Transcription factor E from Cenarchaeum symbiosum is an archaeal protein that helps start transcription. The site considered here combines a helical surface, carrying both acidic and basic side chains, with neighbouring strands rich in aromatic residues.

Target sequence: MIDKYEDPFIRIAVMIGGDEYLKVARSLLKAEDATDEEIASSTGLRINMVRKVLYDLFGKSLISGVRVKDERKGWFVYRWRSRREEVESFIENQKKKIMGRLQQRLDYENSSEFYHCGNDDCQRITFEGALEEMFKCPSCGKVLNLKKNDKAKKAFGKKIDEIKKDLQQTF

Starting nanobody (VHH): QLQLVESGGGLVQAGGSMRLSCAASGSIEYYDFGWHRQAPGKQRELVAAIGLLEPTYDDSVKGRFTISRDNTKNTVYLQMNSLKVEDTAVYYCARDDYEDGKPILYWGQGTQVTVSS

Backbone model:
Amino acid sequence: MIDKYEDPFIRIAVMIGGDEYLKVARSLLKAEDATDEEIASSTGLRINMVRKVLYDLFGKSLISGVRVKDERKGWFVYRWRSRREEVESFIENQKKKIMGRLQQRLDYENSSEFYHCGNDDCQRITFEGALEEMFKCPSCGKVLNLKKNDKAKKAFGKKIDEIKKDLQQTF
Amino acid sequence: QLQLVESGGGLVQAGGSMRLSCAASGSIEYYDFGWHRQAPGKQRELVAAIGLLEPTYDDSVKGRFTISRDNTKNTVYLQMNSLKVEDTAVYYCARDDYEDGKPILYWGQGTQVTVSS
Repeated sequence: MIDKYEDPFIRIAVMIGGDEYLKVARSLLKAEDATDEEIASSTGLRINMVRKVLYDLFGKSLISGVRVKDERKGWFVYRWRSRREEVESFIENQKKKIMGRLQQRLDYENSSEFYHCGNDDCQRITFEGALEEMFKCPSCGKVLNLKKNDKAKKAFGKKIDEIKKDLQQTF
Repeated sequence: QLQLVESGGGLVQAGGSMRLSCAASGSIEYYDFGWHRQAPGKQRELVAAIGLLEPTYDDSVKGRFTISRDNTKNTVYLQMNSLKVEDTAVYYCARDDYEDGKPILYWGQGTQVTVSS
């Protein structure tokens, strides 16, 4: 289990692929940069597993690499490093997206009064839709009654405020 | 253990084309590979390498040779076009590996390529 105060780079790596990603991510944070061989040495993971993790993280823009010549082998290797600032920006953007979706839902709940027949298999209807149907459920025929949505509005608003507070504390 | 078997070599006229194959006994996914060559009386030299990112080529073969891989067939290829007499060599496939805290290259047996004028 990862502490919520653990480095965001580590937390995202764990979310992507668990223990192997955790080990590689920790190894990268210990050094300014590292080769796949250095990471394999420090983690005990097989080289192909290390490369799989590095490739996946690179494809997600969570790490970067610089090509350098390995004089011993006579060909190029990569020195990998974390892109920690990109991780923070990625998390911030995800929080903004979630807040936007919650705001859209809240706006919808505020745009009308909703009516329901009481049957769990049937959906809510706006006031305008209920009026068109003479306050009869189009699915089951039962009478449509006002369905309060105050709890939903409060839940969405509370979550939006929590995200706003988190974004202001990111520093 | 790992076996690398090169094939596709032979005799070809200058200006011709040839495709070498390196068949691996196991998965090649997430391993780096190189083609090397050794001409008579010369040291073995890297020709092309393929790994996680873009392939790397020696200047003498850029634009003429293409390294590629097929992970479903566990095979690495070297397409050689516009062949020159100076390309005559034994071509070796190598896998870049790491064992017991040391980098290591696993080599195939090699395949002869002879370019005649």

Residues are numbered sequentially along each chain, not by an antibody scheme. Every structure and every effect on binding described here was computed, not measured.

In the starting model, the binder's CDR1 lay against the target helix bearing I47, N48, R51 and K52. CDR2 and the framework covered target W75, F76 and Y78, while CDR3 reached target E37, A40 and K73. Each trial edited the best design so far, called the reference, and was compared with it.

## Trial 1: An edit in each CDR

The first variant combined D32→Q, L52→A and Y98→F. Binder D32 had formed a salt bridge with target R51, close to the like charge of target D36. L52 had touched target R51 and Y55, and Y98 had covered target E37, A40, S41 and I47.

The variant came out ahead in the prediction and became the reference. Q32 still touched target R51, A52 kept only target Y55, and F98 had the same neighbours as the tyrosine. Less crowding near target R51 may have helped, but no single edit could be credited.

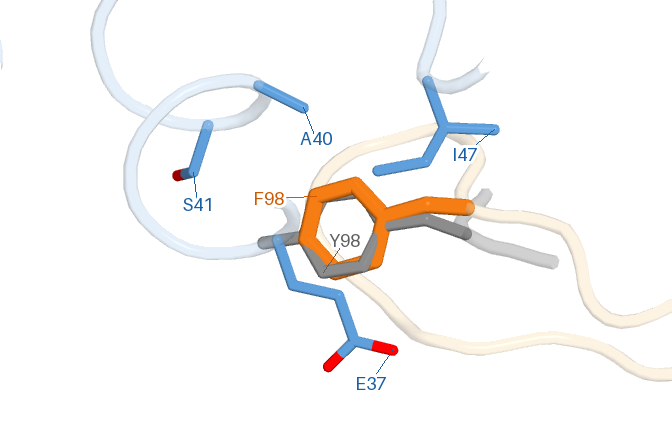
Y98→F beside target E37, A40, S41 and I47, with the old side chain gray, the new one orange and target residues blue. Dashes in these pictures mark polar contacts in a single prediction; a bond that most other predictions lack is treated as absent in the text.

## Trial 2: Serine at 32, valine at 52

Q32→S shortened the side chain against target R51, while A52→V enlarged the one against target Y55.

The pair scored below the reference and was dropped. The binder could not be placed reliably, so there were no trustworthy contacts to explain why.

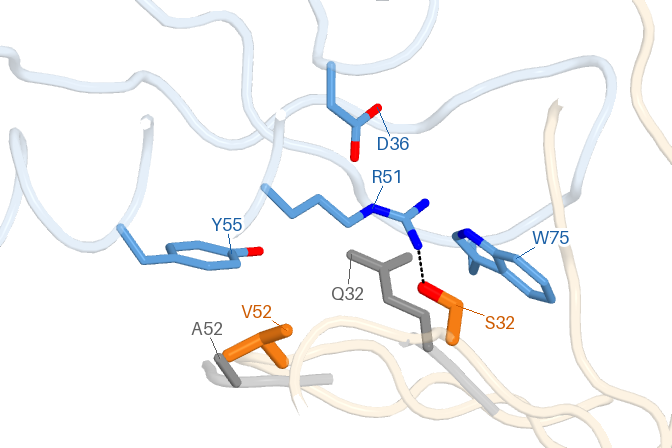
Q32→S and A52→V, with target D36, R51, Y55 and W75.

## Trial 3: Larger residues facing the strands

A49→M and T56→F replaced small CDR2 residues that had rested on target W75 and F76, respectively.

This design probably came out behind, and the reference stayed. M49 reached target W75, F76 and Y78, and F56 met target R67 and F76. Elsewhere, binder L46 lost target W75 and binder Y30 lost target N48, so the added bulk may have shifted the fit without improving it.

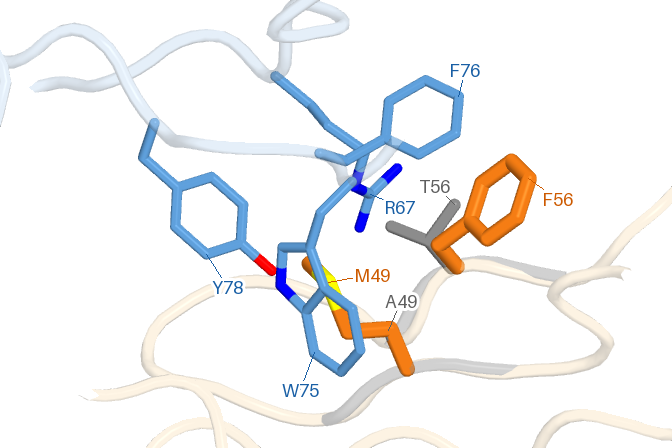
A49→M and T56→F near target R67, W75, F76 and Y78, with the old binder laid onto the new pose.

## Trial 4: Aspartate at 30, tryptophan at 56

Y30→D replaced a ring that had lain against target N48, K52 and Y55. T56→W added one where threonine had touched target F76.

The prediction put this variant far behind, and neither edit was kept. No dependable pose emerged. Losing the tyrosine's broad surface or crowding position 56 could each have been responsible.

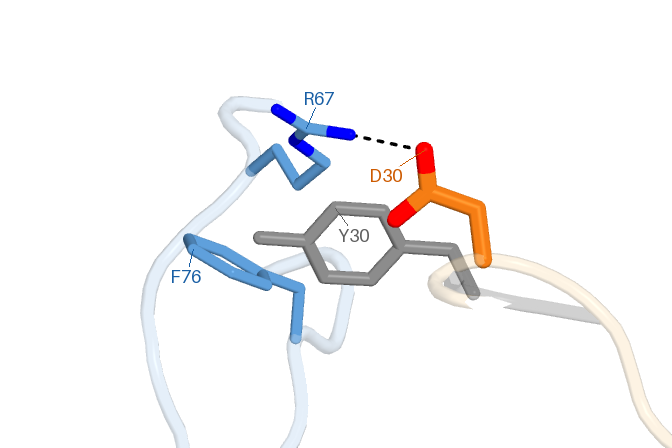
Y30→D, with target R67 and F76 drawn and the old binder laid onto the new pose.

## Trial 5: Methionine at 49, leucine at 97

A49→M returned, this time with D97→L. A49 had touched target W75, whereas D97 had only grazed target I47.

The result was about level with the reference, which was retained. M49 added contact with target F76, and L97 found no steady partner. Methionine seemed tolerable at 49, hinting that the phenylalanine at 56 had been the less welcome edit in trial 3.

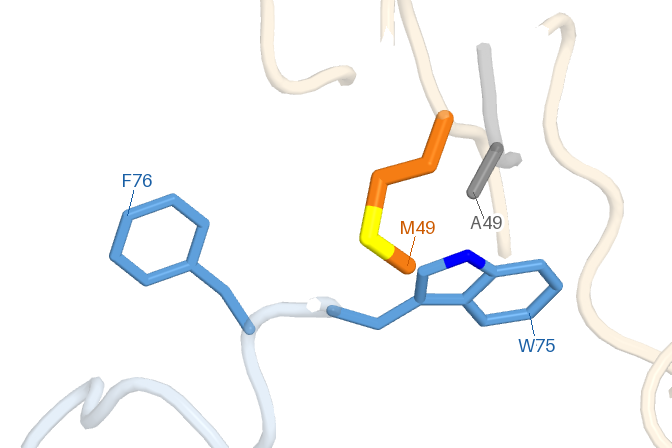
A49→M beside target W75 and F76.

## Trial 6: Shorter side chains at 54 and 98

E54→D shortened an acid that had formed a salt bridge with target R67. F98→V removed the ring spanning target E37, A40, S41 and I47.

Together they scored far above the reference and were carried forward. D54 had no steady target contact, and V98 touched only target E37 and A40. In CDR1, Y31 moved its hydrogen bond from target N48 to R46, and Q32 gained one to target W75. A smaller residue at 98 may have let the other loops settle better, although the two edits were not separated.

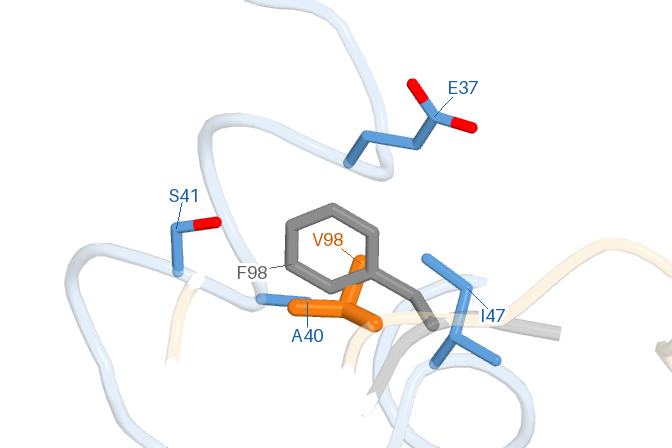
F98→V beside target E37, A40, S41 and I47.

## Trial 7: Aspartate at 52

The lone edit A52→D put a charge where alanine had touched target Y55.

It came out ahead, giving a new reference. D52 still rested against target Y55 and made no new salt bridge, so the contacts did not explain the gain. Longer-range attraction to the nearby target R51 was one plausible reason.

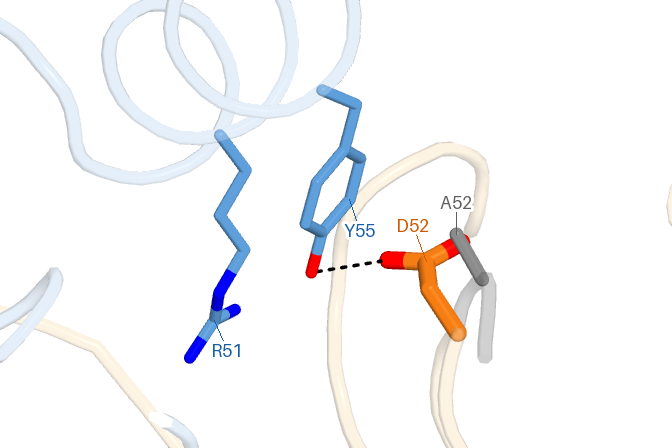
A52→D with target R51 and Y55.

## Trial 8: Leucine at 30, asparagine at 96

Y30→L was paired with D96→N. Y30 had contacted target N48, R51, K52 and Y55, with a backbone hydrogen bond to R51. D96 had formed salt bridges with target R51 and K73 and touched target W75.

This variant fell far behind in the prediction and was set aside. L30 kept the backbone bond but no longer nestled against target R51. N96 made hydrogen bonds to target E37 and K73 in place of the salt bridges. A neutral amide was probably a poor substitute between two positive charges, and the missing ring may have added to the cost.

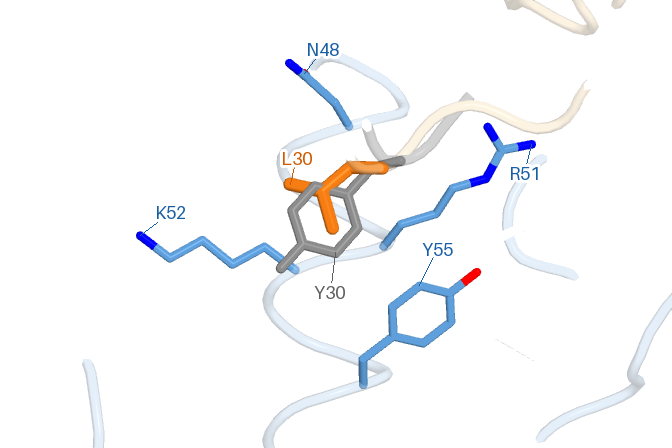
Y30→L among target N48, R51, K52 and Y55.

## Trial 9: Aspartate at 32

Q32→D restored the starting residue where glutamine had hydrogen-bonded to target R51 and W75.

The two designs scored about the same, so Q32 stayed. D32 formed a salt bridge with target R51 but again sat near target D36. Attraction and repulsion may have roughly cancelled, which also cast doubt on position 32 as the source of the gain in trial 1.

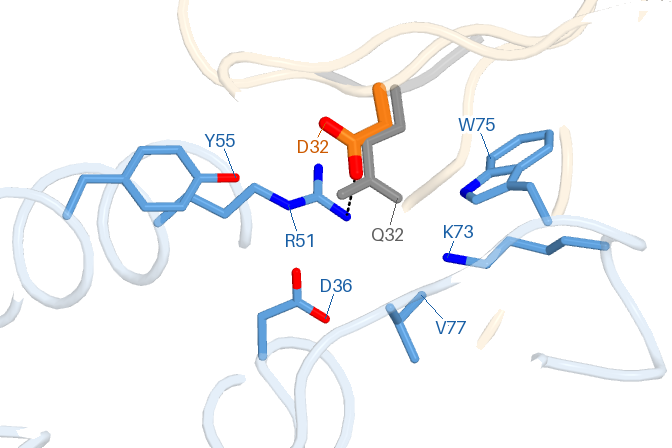
Q32→D with target D36, R51, Y55, K73, W75 and V77.

## Trial 10: Glutamate at 97

D97→E lengthened an acid that had only brushed target I47.

The prediction hardly moved, and the reference stood. E97 made the same marginal contact. As with leucine earlier, this position appeared too peripheral to matter much.

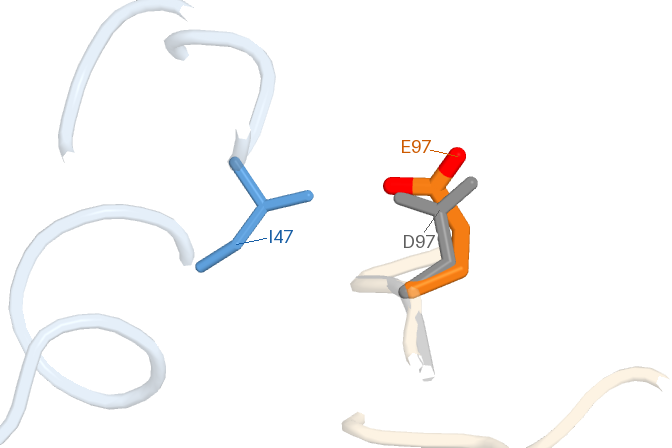
D97→E near target I47.

## Trial 11: Positions 32, 52 and 98

This trial combined Q32→P, D52→M and V98→F. Q32 had hydrogen-bonded to target R51 and W75, D52 had touched target Y55, and V98 had met target E37 and A40.

The combination scored far below the reference and was discarded. P32 lost both hydrogen bonds, M52 touched target R51 and W80, and F98 extended to target I47. Binder Y30 also lost its contacts with target N48 and R51, suggesting that one or more of the edits had unseated CDR1.

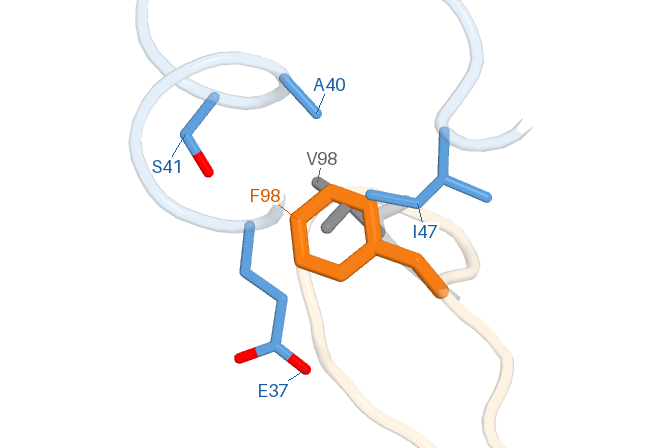
V98→F beside target E37, A40, S41 and I47.

## Trial 12: Positions 31, 53 and 54

Y31→T, L53→I and D54→E came together. Y31 had hydrogen-bonded to target R46 and lain against target I47 and N48. L53 had touched target Y78, and D54 had scarcely reached target R67.

The variant came out slightly behind and was not kept. T31 made only a hydrogen bond to target N48, I53 kept target Y78, and E54 regained the salt bridge with target R67. The lost aromatic surface may have explained the small drop.

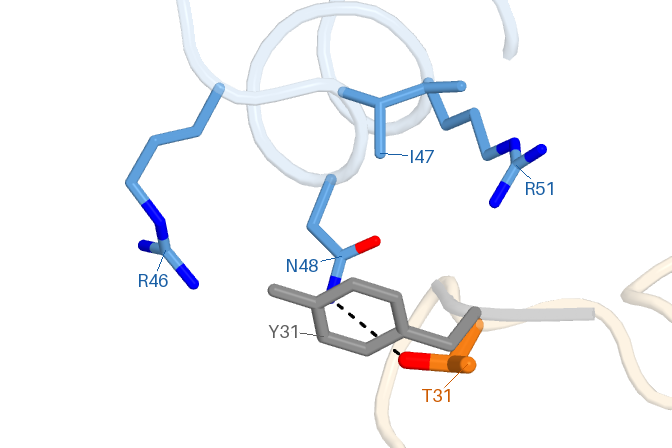
Y31→T with target R46, I47, N48 and R51.

## Trial 13: Positions 56, 103 and 105

The edits were T56→N, P103→S and L105→I. T56 had touched target W75 and F76, P103 target E37, and L105 target K73.

The prediction was essentially a tie, leaving the reference in place. N56 kept target F76, S103 hydrogen-bonded to target E37 and R72, and I105 touched target R72 and K73. The new hydrogen bonds may have done little more than replace bonds to water and those lost in CDR1.

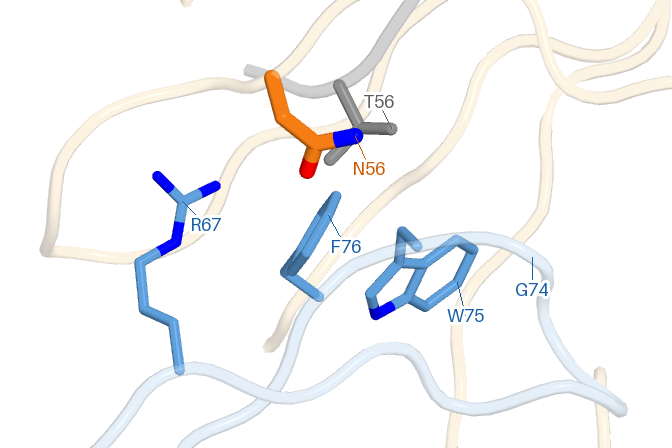
T56→N near target R67, G74, W75 and F76.

## Trial 14: Lysine at 29, tyrosine at 98

E29→K reversed a charge that had lightly touched target N48, and V98→Y enlarged the residue against target E37 and A40.

This pair came out far behind and was dropped. K29 had no steady contact, while Y98 also reached target I47. Binder Y30 lost its hold on target R51, as in trial 11. That repetition suggested that a ring at 98 disturbed CDR1, though lysine near a basic helix may also have hurt.

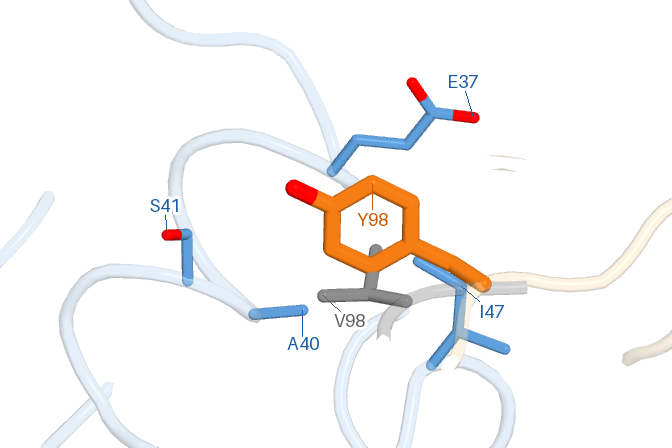
V98→Y beside target E37, A40, S41 and I47.

## Trial 15: Alanine at 96

D96→A removed the carboxylate that had bridged target R51 and K73 while sitting near target E37.

On its own, the edit scored below the reference, and D96 was retained. A96 touched only target W75, and binder Q32 lost its hydrogen bonds. Binder D52 picked up a salt bridge to target R51, apparently too little to compensate.

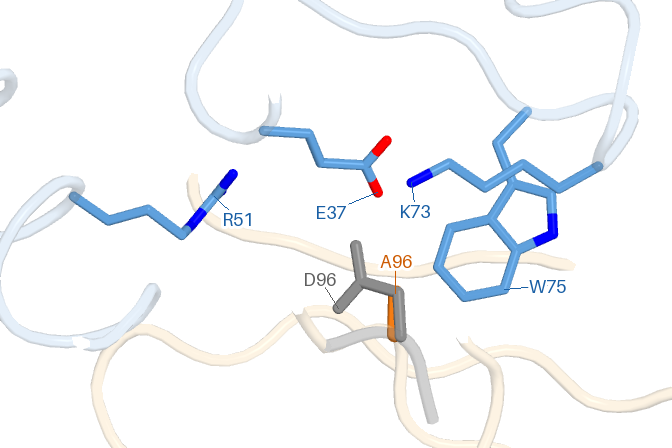
D96→A with target E37, R51, K73 and W75.

## What this target wants

The best design was the variant from trial 7, differing from the start by D32→Q, L52→D, E54→D and Y98→V. It scored far above the start, with a moderately confident predicted interface.

Final sequence: QLQLVESGGGLVQAGGSMRLSCAASGSIEYYQFGWHRQAPGKQRELVAAIGDLDPTYDDSVKGRFTISRDNTKNTVYLQMNSLKVEDTAVYYCARDDVEDGKPILYWGQGTQVTVSS

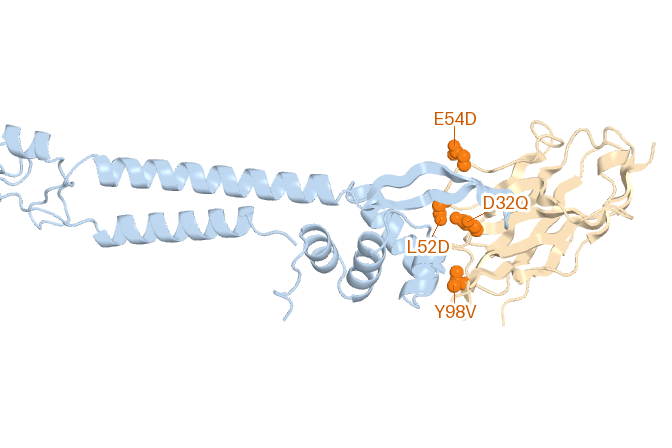
The final complex, with the target pale blue, the binder pale orange and side chains that differ from the start as orange spheres.

The predictions favored a binder organized around target R51 and W75. An acid at binder position 96, pairing with target R51 and K73, had direct support from a single edit, as did aspartate over alanine at 52. Tyrosines at 30 and 31 covered the basic helix, although their value was inferred only from combined edits. Glutamine and aspartate served about equally at 32, while variants with serine or proline there fell behind.

At 98, the predictions leaned toward compact valine against target E37 and A40, though that position was never edited alone. Binder L46, A49, L53 and T56 sufficed to cover the aromatic strands, and position 97 tolerated change. The patterns to avoid were aromatic bulk at 56 or 98, a neutral residue at 96, and edits that pulled binder Y30 away from target R51.